A phenylalanine on one helix of the target stood amid a site of hydrophobic side chains, lysines and arginines. The target was a SPOR domain-containing protein from Schekmanbacteria bacterium, and the binder was a nanobody, numbered here sequentially along its chain. All structures and shifts in binding were computed, and none was checked by experiment.

Target sequence: MKYTVEAGFFKNEKFAKSQMEMLIRKGFDARVDKIKENRKWFFSVRIGSFESEKDAVEILEKLRIDVRLKGKIVKI

Starting nanobody: EVQLVESGGGLVQAGGSLRLSCVASGILSSNAVLAWYRQPPGNERDWVATIEKDETEYADSVKGRFTVSRDNAKNTLYLQMNSLEPEDTATYYCWDMSDDIWGQGTLVTVSS

Modelled complex:
């Protein structure tokens, strides 16, 4: 079971890509994943892939401190 | 260096309206992705709205009540807030998502 950190969740792909690019410049391992929810497509800005929830929590805290974003942990 | 300064916050009764402004002190790209966030007392910052050119996206909790807009000639981002509820009480921040630049915030208090 793996975990990731979701920094943002957008209907507009351009918004997700802009956040991803900013996070990459800040040193985060960010990507945009296309997610289907309630028969609609969304774009999730995600950071890393971790085997342990503890490692994901560390990234979540870095996100809050360095970028002031709330974020959340998502199972993948 | 770009700085963002919010204004327009204050005390308003439930059902009222406010317009927030966010003025940039430098040159914002016309392609900049800009956002409004809010921080309720004792809580973390929650997303409110995002704008790039004419494309907008809103949090479900504010959709239909809030409108984000941009005046490039004035280097200003606006948030028109209508039908305000006590749950909208927060410090409102503007954010340049592309460059990770935050304003200092403006307090909105909605009384019942």
């Amino acid at each position: 079971m793996k975990y990731t950190v979701e920094a943002g969740f957008f209907k507009n792909e351009k918004f997700a890509k802009s956040q991803m690019e900013m996070l990459i410049r800040k040193g985060f391992d960010a990507r945009v994943d296309k997610i289907k929810e309630n028969r609609k497509w969304f774009f999730s800005v995600r950071i890393g892939s971790f085997e342990s929830e503890k490692d994901a929590v560390e990234i979540l805290e870095k996100l809050r401190i360095d970028v002031r974003l709330k974020g959340k942990i998502v199972k993948i | 260096e770009v700085q963002l300064v919010e204004s327009g916050g204050g005390l308003v009764q439930a059902g009222g309206s406010l317009r927030l402004s966010c003025v940039a002190s430098g040159i914002l790209s016309s392609n900049a992705v800009l956002a409004w966030y809010r921080q309720p007392p004792g809580n973390e910052r929650d997303w409110v709205a995002t704008i790039e050119k004419d494309e907008t996206e809103y949090a479900d909790s504010v959709k239909g009540r809030f409108t984000v807009s941009r005046d490039n000639a004035k280097n200003t981002l606006y948030l028109q807030m209508n039908s305000l509820e006590p749950e909208d009480t927060a410090t409102y921040y503007c954010w340049d998502m592309s460059d990770d630049i935050w304003g200092q915030g403006t307090l909105v208090t909605v009384s019942s």

That phenylalanine, Phe15, met the binder's CDR1 and CDR2. CDR3 lay along the same helix toward Met22 and Lys26, while the framework met the target from Arg64 to Lys70. Each variant was made from, and compared with, the best design so far, called the working design.

Given p.Val33Gly + p.Ile51Leu + p.Thr56Ser, the binder was predicted to bind far worse. Val33 in CDR1 had rested against the target's Phe15 and Ser18, whereas the two CDR2 residues had only grazed Phe15. The variant could not be placed on the target with confidence. Removing the valine side chain may have left a gap, but no single change could be blamed.

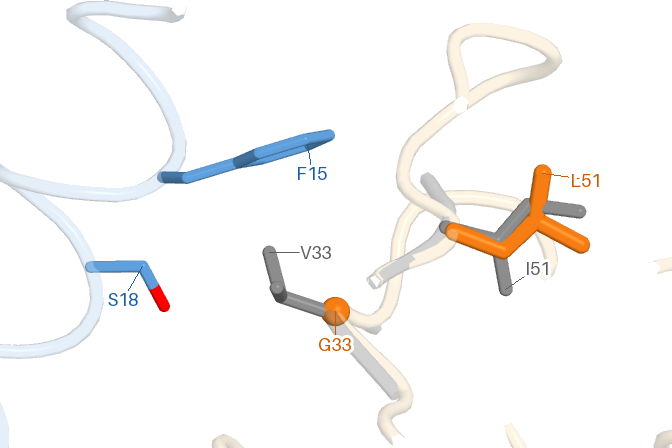
Changes p.Val33Gly and p.Ile51Leu, laid onto the earlier design's pose near the target's Phe15 and Ser18, with old side chains gray, new ones orange and target residues blue. These views use one predicted model apiece and draw its polar contacts as dashes; the text follows the consensus of the predictions, so the two can differ.

Benchmarked against the working design, p.Ser98Asn ranked higher for predicted binding. Ser98 in CDR3 had hydrogen-bonded to the target's Ser18 and, through its backbone, to Arg25. Asparagine kept only the backbone bond, so the contacts did not explain the gain. The change was carried forward.

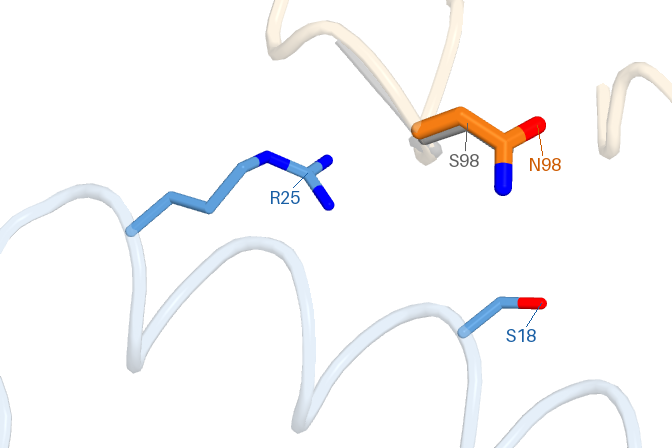
Change p.Ser98Asn beside the target's Ser18 and Arg25.

The p.Asp100Ser variant was expected to bind far worse. Asp100 in CDR3 had lain against the target's Met22 and Lys26, forming a salt bridge with the lysine. With neutral serine, no reliable pose emerged, which suggested that this design depended on the charge pair. Aspartate stayed in the working design.

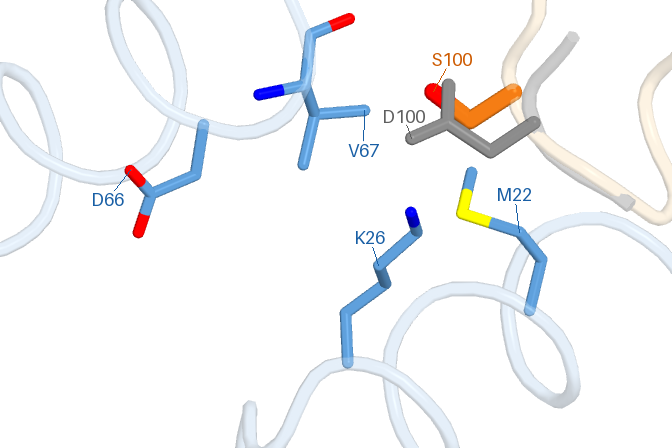
Change p.Asp100Ser with the target's Met22, Lys26, Asp66 and Val67.

When p.Glu52Gly + p.Glu55Asp + p.Asp100Ser was put into the binder, predicted affinity rose. In CDR2, Gly52 gave up glutamate's packing and its salt bridge to the target's Lys14, barely reaching Phe15. The shorter Asp55 kept a hydrogen bond to the target's Asn12 and added packing against Phe15. Ser100 still lay against Met22 and Lys26, without the salt bridge, and framework Arg45 stopped packing against the target's Arg68. A change that had been costly alone was thus tolerated in company, perhaps because CDR2 now sat better around Phe15. All three were kept, with the credit shared.

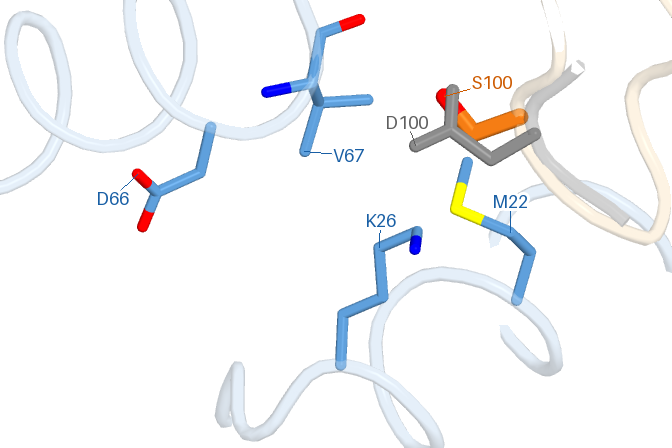
Change p.Asp100Ser, one of this variant's three, with the target's Met22, Lys26, Asp66 and Val67.

Modelling of p.Thr56Lys indicated essentially unaltered binding. Threonine and lysine alike only brushed the target's Phe15, so this CDR2 side chain probably contributed little. The working design kept threonine.

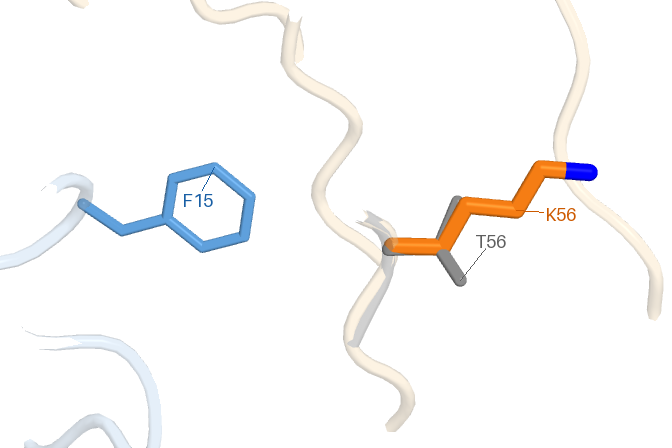
Change p.Thr56Lys near the target's Phe15.

With p.Asp99Glu, the binder was predicted to bind better. Asp99 in CDR3 had skimmed the target's Met22, Arg25 and Lys26, and the longer glutamate skimmed only Lys26. Ser100 lost its packing on that lysine, and framework Lys63 was no longer close to the target's Lys11. An acid suited this basic end of the helix, but no new bond accounted for the advantage of glutamate. The variant became the working design.

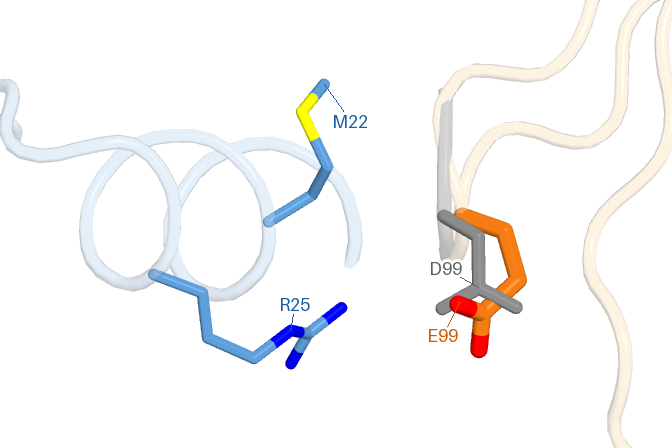
Change p.Asp99Glu near the target's Met22 and Arg25.

Compared with that design, p.Met97Ile ranked lower for computed binding. Met97 in CDR3 had packed against the target's Ser18 and Gln19 and reached Phe10 on a neighbouring strand. The shorter, branched isoleucine missed Phe10, a plausible cause of the decline. The binder's Lys63 also returned to the vicinity of the target's Lys11. Methionine was retained.

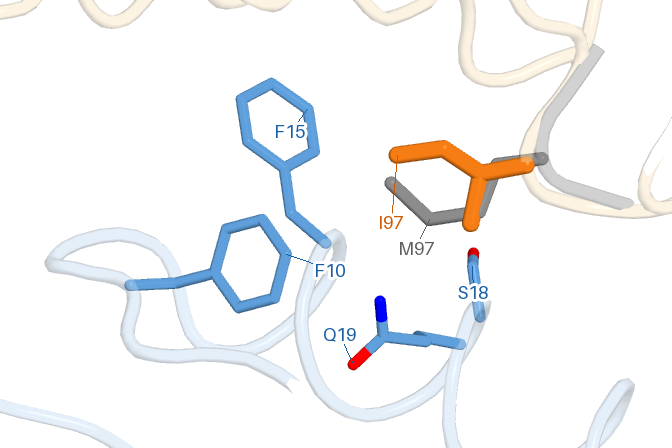
Change p.Met97Ile among the target's Phe10, Phe15, Ser18 and Gln19.

The p.Ser30Ile variant was predicted to bind about as well as the working design. Neither residue at this CDR1 position made lasting contact with the target, so the added hydrophobic surface apparently found no partner. The binder's Lys63 again approached the target's Lys11, here at no evident cost. The change was not adopted.

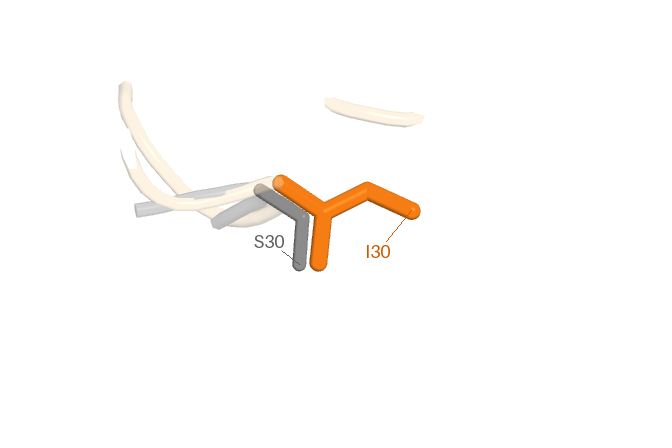
Change p.Ser30Ile, with no target residue close enough to be drawn.

When p.Met97Phe was introduced, computed affinity fell sharply. Like methionine, phenylalanine touched the target's Phe10, Ser18 and Gln19, but the binder's Trp95 lost its packing against the target's Leu69. Reaching Phe10 was therefore not enough: the rigid ring may have displaced CDR3 where a flexible chain had fitted. Met97 remained.

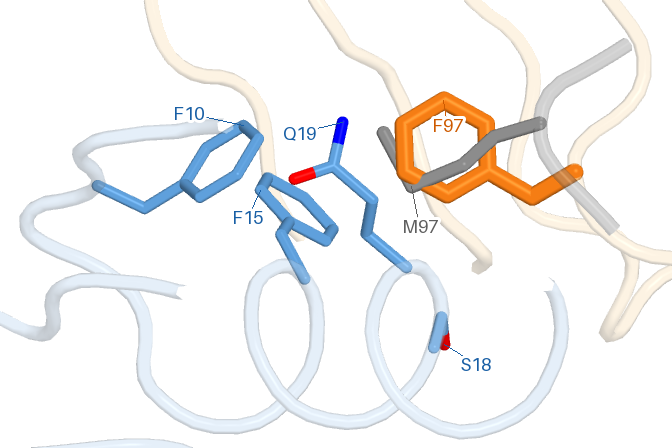
Change p.Met97Phe among the target's Phe10, Phe15, Ser18 and Gln19.

The prediction for p.Thr50Ile was impaired binding. Thr50 in CDR2 had packed against the target's Phe15, and isoleucine reached Phe10 as well. However, framework Asp46 lost its salt bridge to the target's Lys70, and the binder's Lys63 drew near the target's Lys11. The extra bulk may have shifted the whole binder, and the change was dropped.

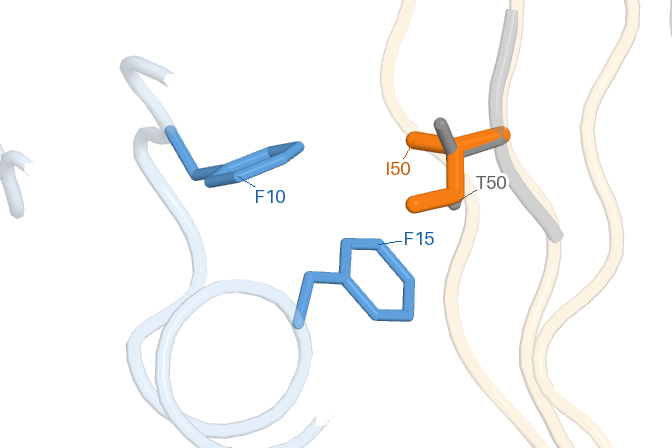
Change p.Thr50Ile beside the target's Phe10 and Phe15.

Given p.Asn98His, the binder was expected to bind worse. Histidine preserved the backbone hydrogen bond to the target's Arg25 and added packing against that residue. The contacts offered no clear reason for the loss, and asparagine was kept.

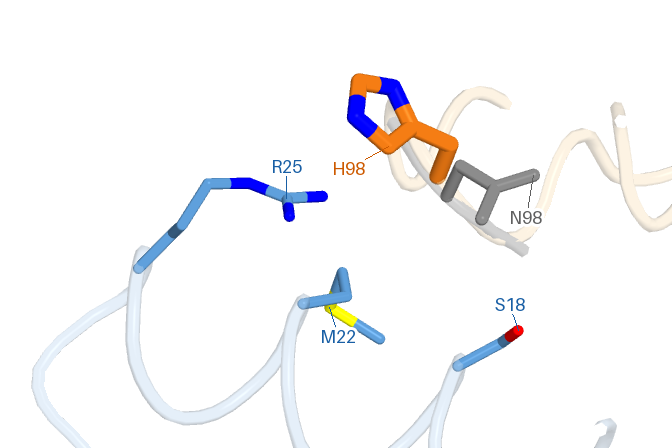
Change p.Asn98His with the target's Ser18, Met22 and Arg25.

Set against the working design, p.Val33Tyr ranked far lower for predicted binding. In that design, Val33 packed only against the target's Phe15. Tyrosine spread over Lys14, Phe15 and Ser18, while the binder's Asn98 gained a hydrogen bond to Ser18 and its Lys63 neared the target's Lys11. Despite the added contacts, the ring was probably too large for the space against the helix. Valine stayed.

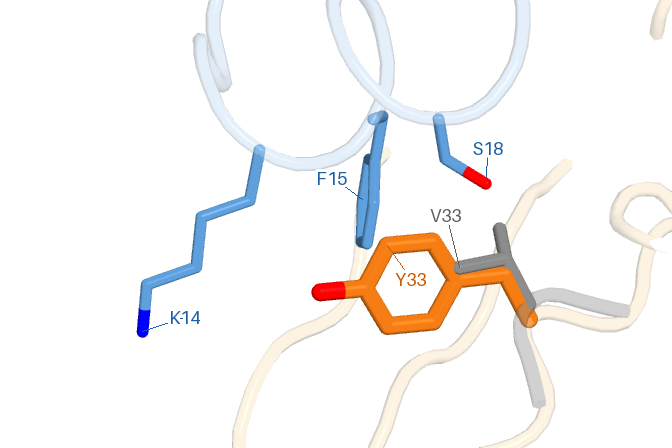
Change p.Val33Tyr against the target's Lys14, Phe15 and Ser18.

The p.Val33Leu variant was computed to bind far worse. Leucine touched the target's Ser18 as well as Phe15, while the binder's Met97 lost its own contact with Ser18. Framework Arg45 packed against the target's Arg68, and Lys63 approached the target's Lys11, both like-charge pairings. Even one extra carbon seemed to crowd this position, and valine was again retained.

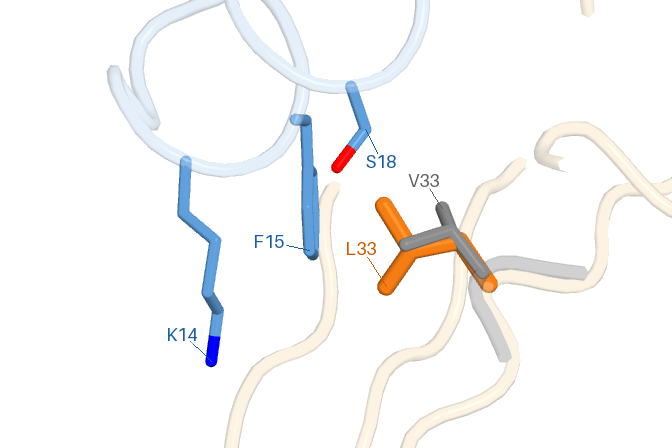
Change p.Val33Leu against the target's Lys14, Phe15 and Ser18.

When p.Gly52His + p.Thr56Val + p.Glu57Gln was put into CDR2, predicted affinity dropped steeply. His52 packed against the target's Lys14 and Phe15, which glycine had scarcely approached, and Val56 lost threonine's faint contact with Phe15. Glu57 had hydrogen-bonded to the backbone of the target's Lys11 and Asn12; glutamine kept the same packing but only the Lys11 bond. The binder's Asp55 also lost its hold on Asn12 and Phe15. The weakened grip on the Asn12 loop was a likely cause, though it could not be assigned to one change. None was kept.

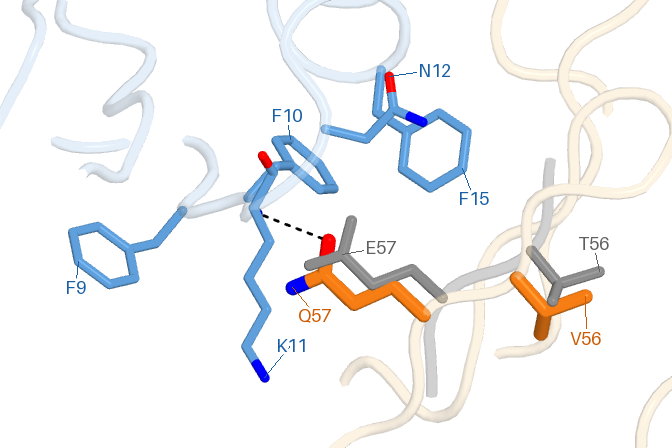
Changes p.Glu57Gln and p.Thr56Val near the target's Phe9, Phe10, Lys11, Asn12 and Phe15.

Modelling of p.Asn98Trp pointed to poorer binding. Like histidine, tryptophan kept the backbone bond to the target's Arg25 and packed against it. Both rings fared worse than asparagine, suggesting that this position favored a modest polar side chain. The working design was unchanged.

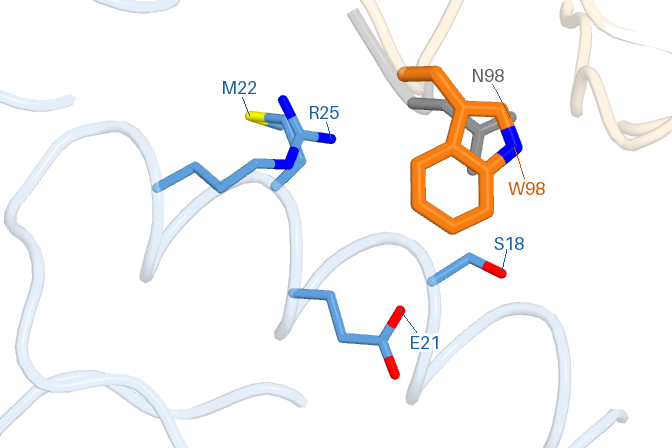
Change p.Asn98Trp with the target's Ser18, Glu21, Met22 and Arg25.

With p.Met97Leu, the binder was predicted to bind worse. Leucine, like isoleucine, held the target's Ser18 and Gln19 but fell short of Phe10. Methionine, which was kept, seemed alone among the residues tried in combining sufficient reach with a slim shape.

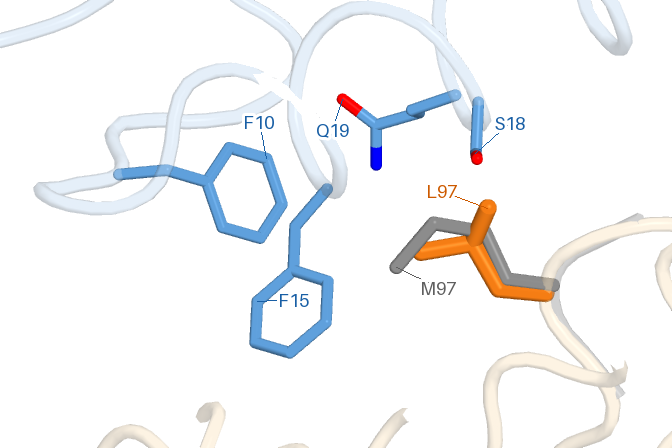
Change p.Met97Leu among the target's Phe10, Phe15, Ser18 and Gln19.

Benchmarked against the working design, p.Ile51Leu + p.Asp55Asn + p.Glu57Asp ranked far lower for computed binding. Leu51 and Asn55 reproduced the contacts of their predecessors. Asp57 still touched the target's Lys11 and gained a salt bridge to it, but lost the packing against Phe10 and Phe15 and the backbone bonds to Lys11 and Asn12. The binder's Lys63 also moved close to that lysine. The shorter acid was the likeliest cause, although it was not tested alone. The variant was set aside.

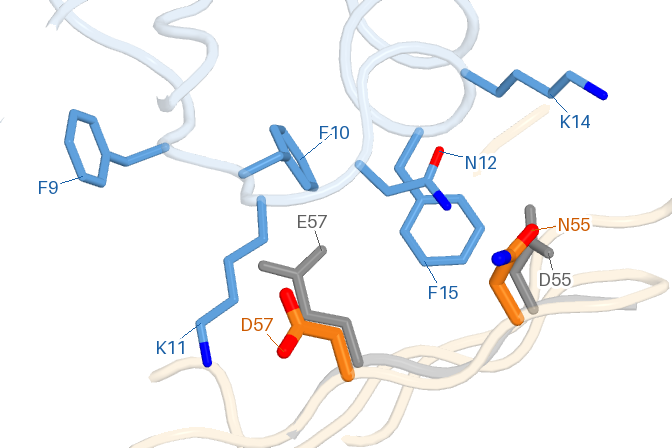
Changes p.Glu57Asp and p.Asp55Asn near the target's Phe9, Phe10, Lys11, Asn12, Lys14 and Phe15.

The p.Trp95Phe variant was predicted to bind better. Trp95 in CDR3 had packed against the target's Met22 and Leu69, whereas phenylalanine only grazed them, and the binder's Lys63 once more lay near the target's Lys11. The contacts did not explain the gain, though a smaller ring may have let the surrounding surfaces settle together. The change was adopted.

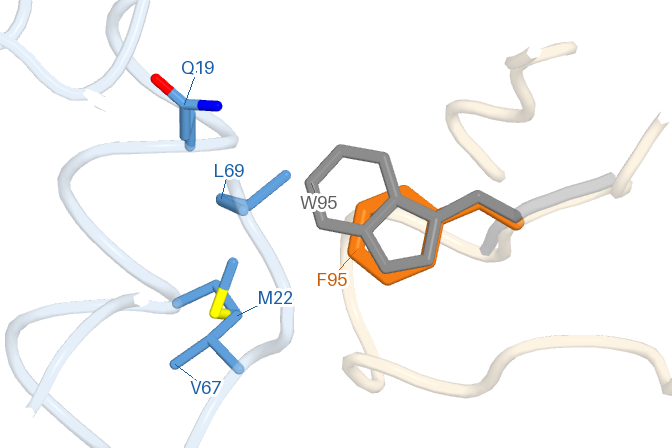
Change p.Trp95Phe with the target's Gln19, Met22, Val67 and Leu69.

The best design overall carried p.Glu52Gly + p.Glu55Asp + p.Trp95Phe + p.Ser98Asn + p.Asp99Glu + p.Asp100Ser. It ranked far above the starting nanobody for predicted binding, and its interface was modelled with confidence.

Final nanobody: EVQLVESGGGLVQAGGSLRLSCVASGILSSNAVLAWYRQPPGNERDWVATIGKDDTEYADSVKGRFTVSRDNAKNTLYLQMNSLEPEDTATYYCFDMNESIWGQGTLVTVSS

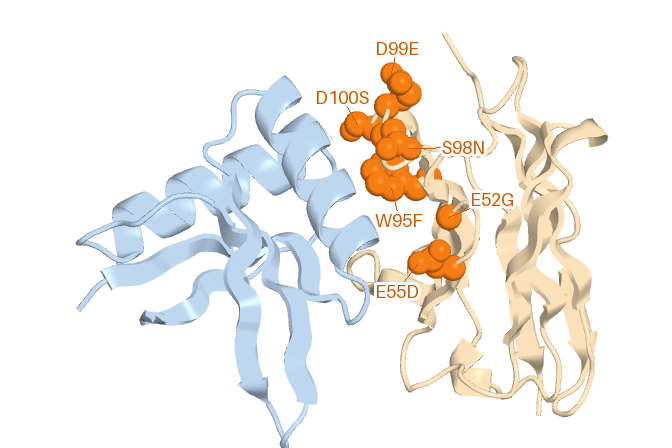
The whole final complex, with the target pale blue, the binder pale orange and side chains that differ from the start shown as orange spheres.

The predictions favored a close, uncrowded fit around the target's Phe15 and Phe10, with compact side chains at binder positions 33 and 50 and a long, flexible methionine at 97. The target's Lys11 and Asn12 appeared best served by the binder's Glu57, long enough to bond to their backbone, and by Asp55 with Gly52 nearby, although these positions were varied only in groups. In CDR3, the predictions preferred phenylalanine to tryptophan at 95, asparagine at 98 and glutamate at 99, and accepted serine at 100 once CDR2 had changed. The framework contributed contacts that were never varied directly: Tyr37 and Trp102 packed against the target's Leu69, Trp102 bonded to the backbone of Val67, and Glu44 and Asp46 paired with the target's Arg64 and Lys70. The changes to avoid were greater bulk at binder positions 33 and 50, branching or a ring at 97, rings at 98, and probably anything that loosened the hold of CDR2 on the target's Asn12 loop.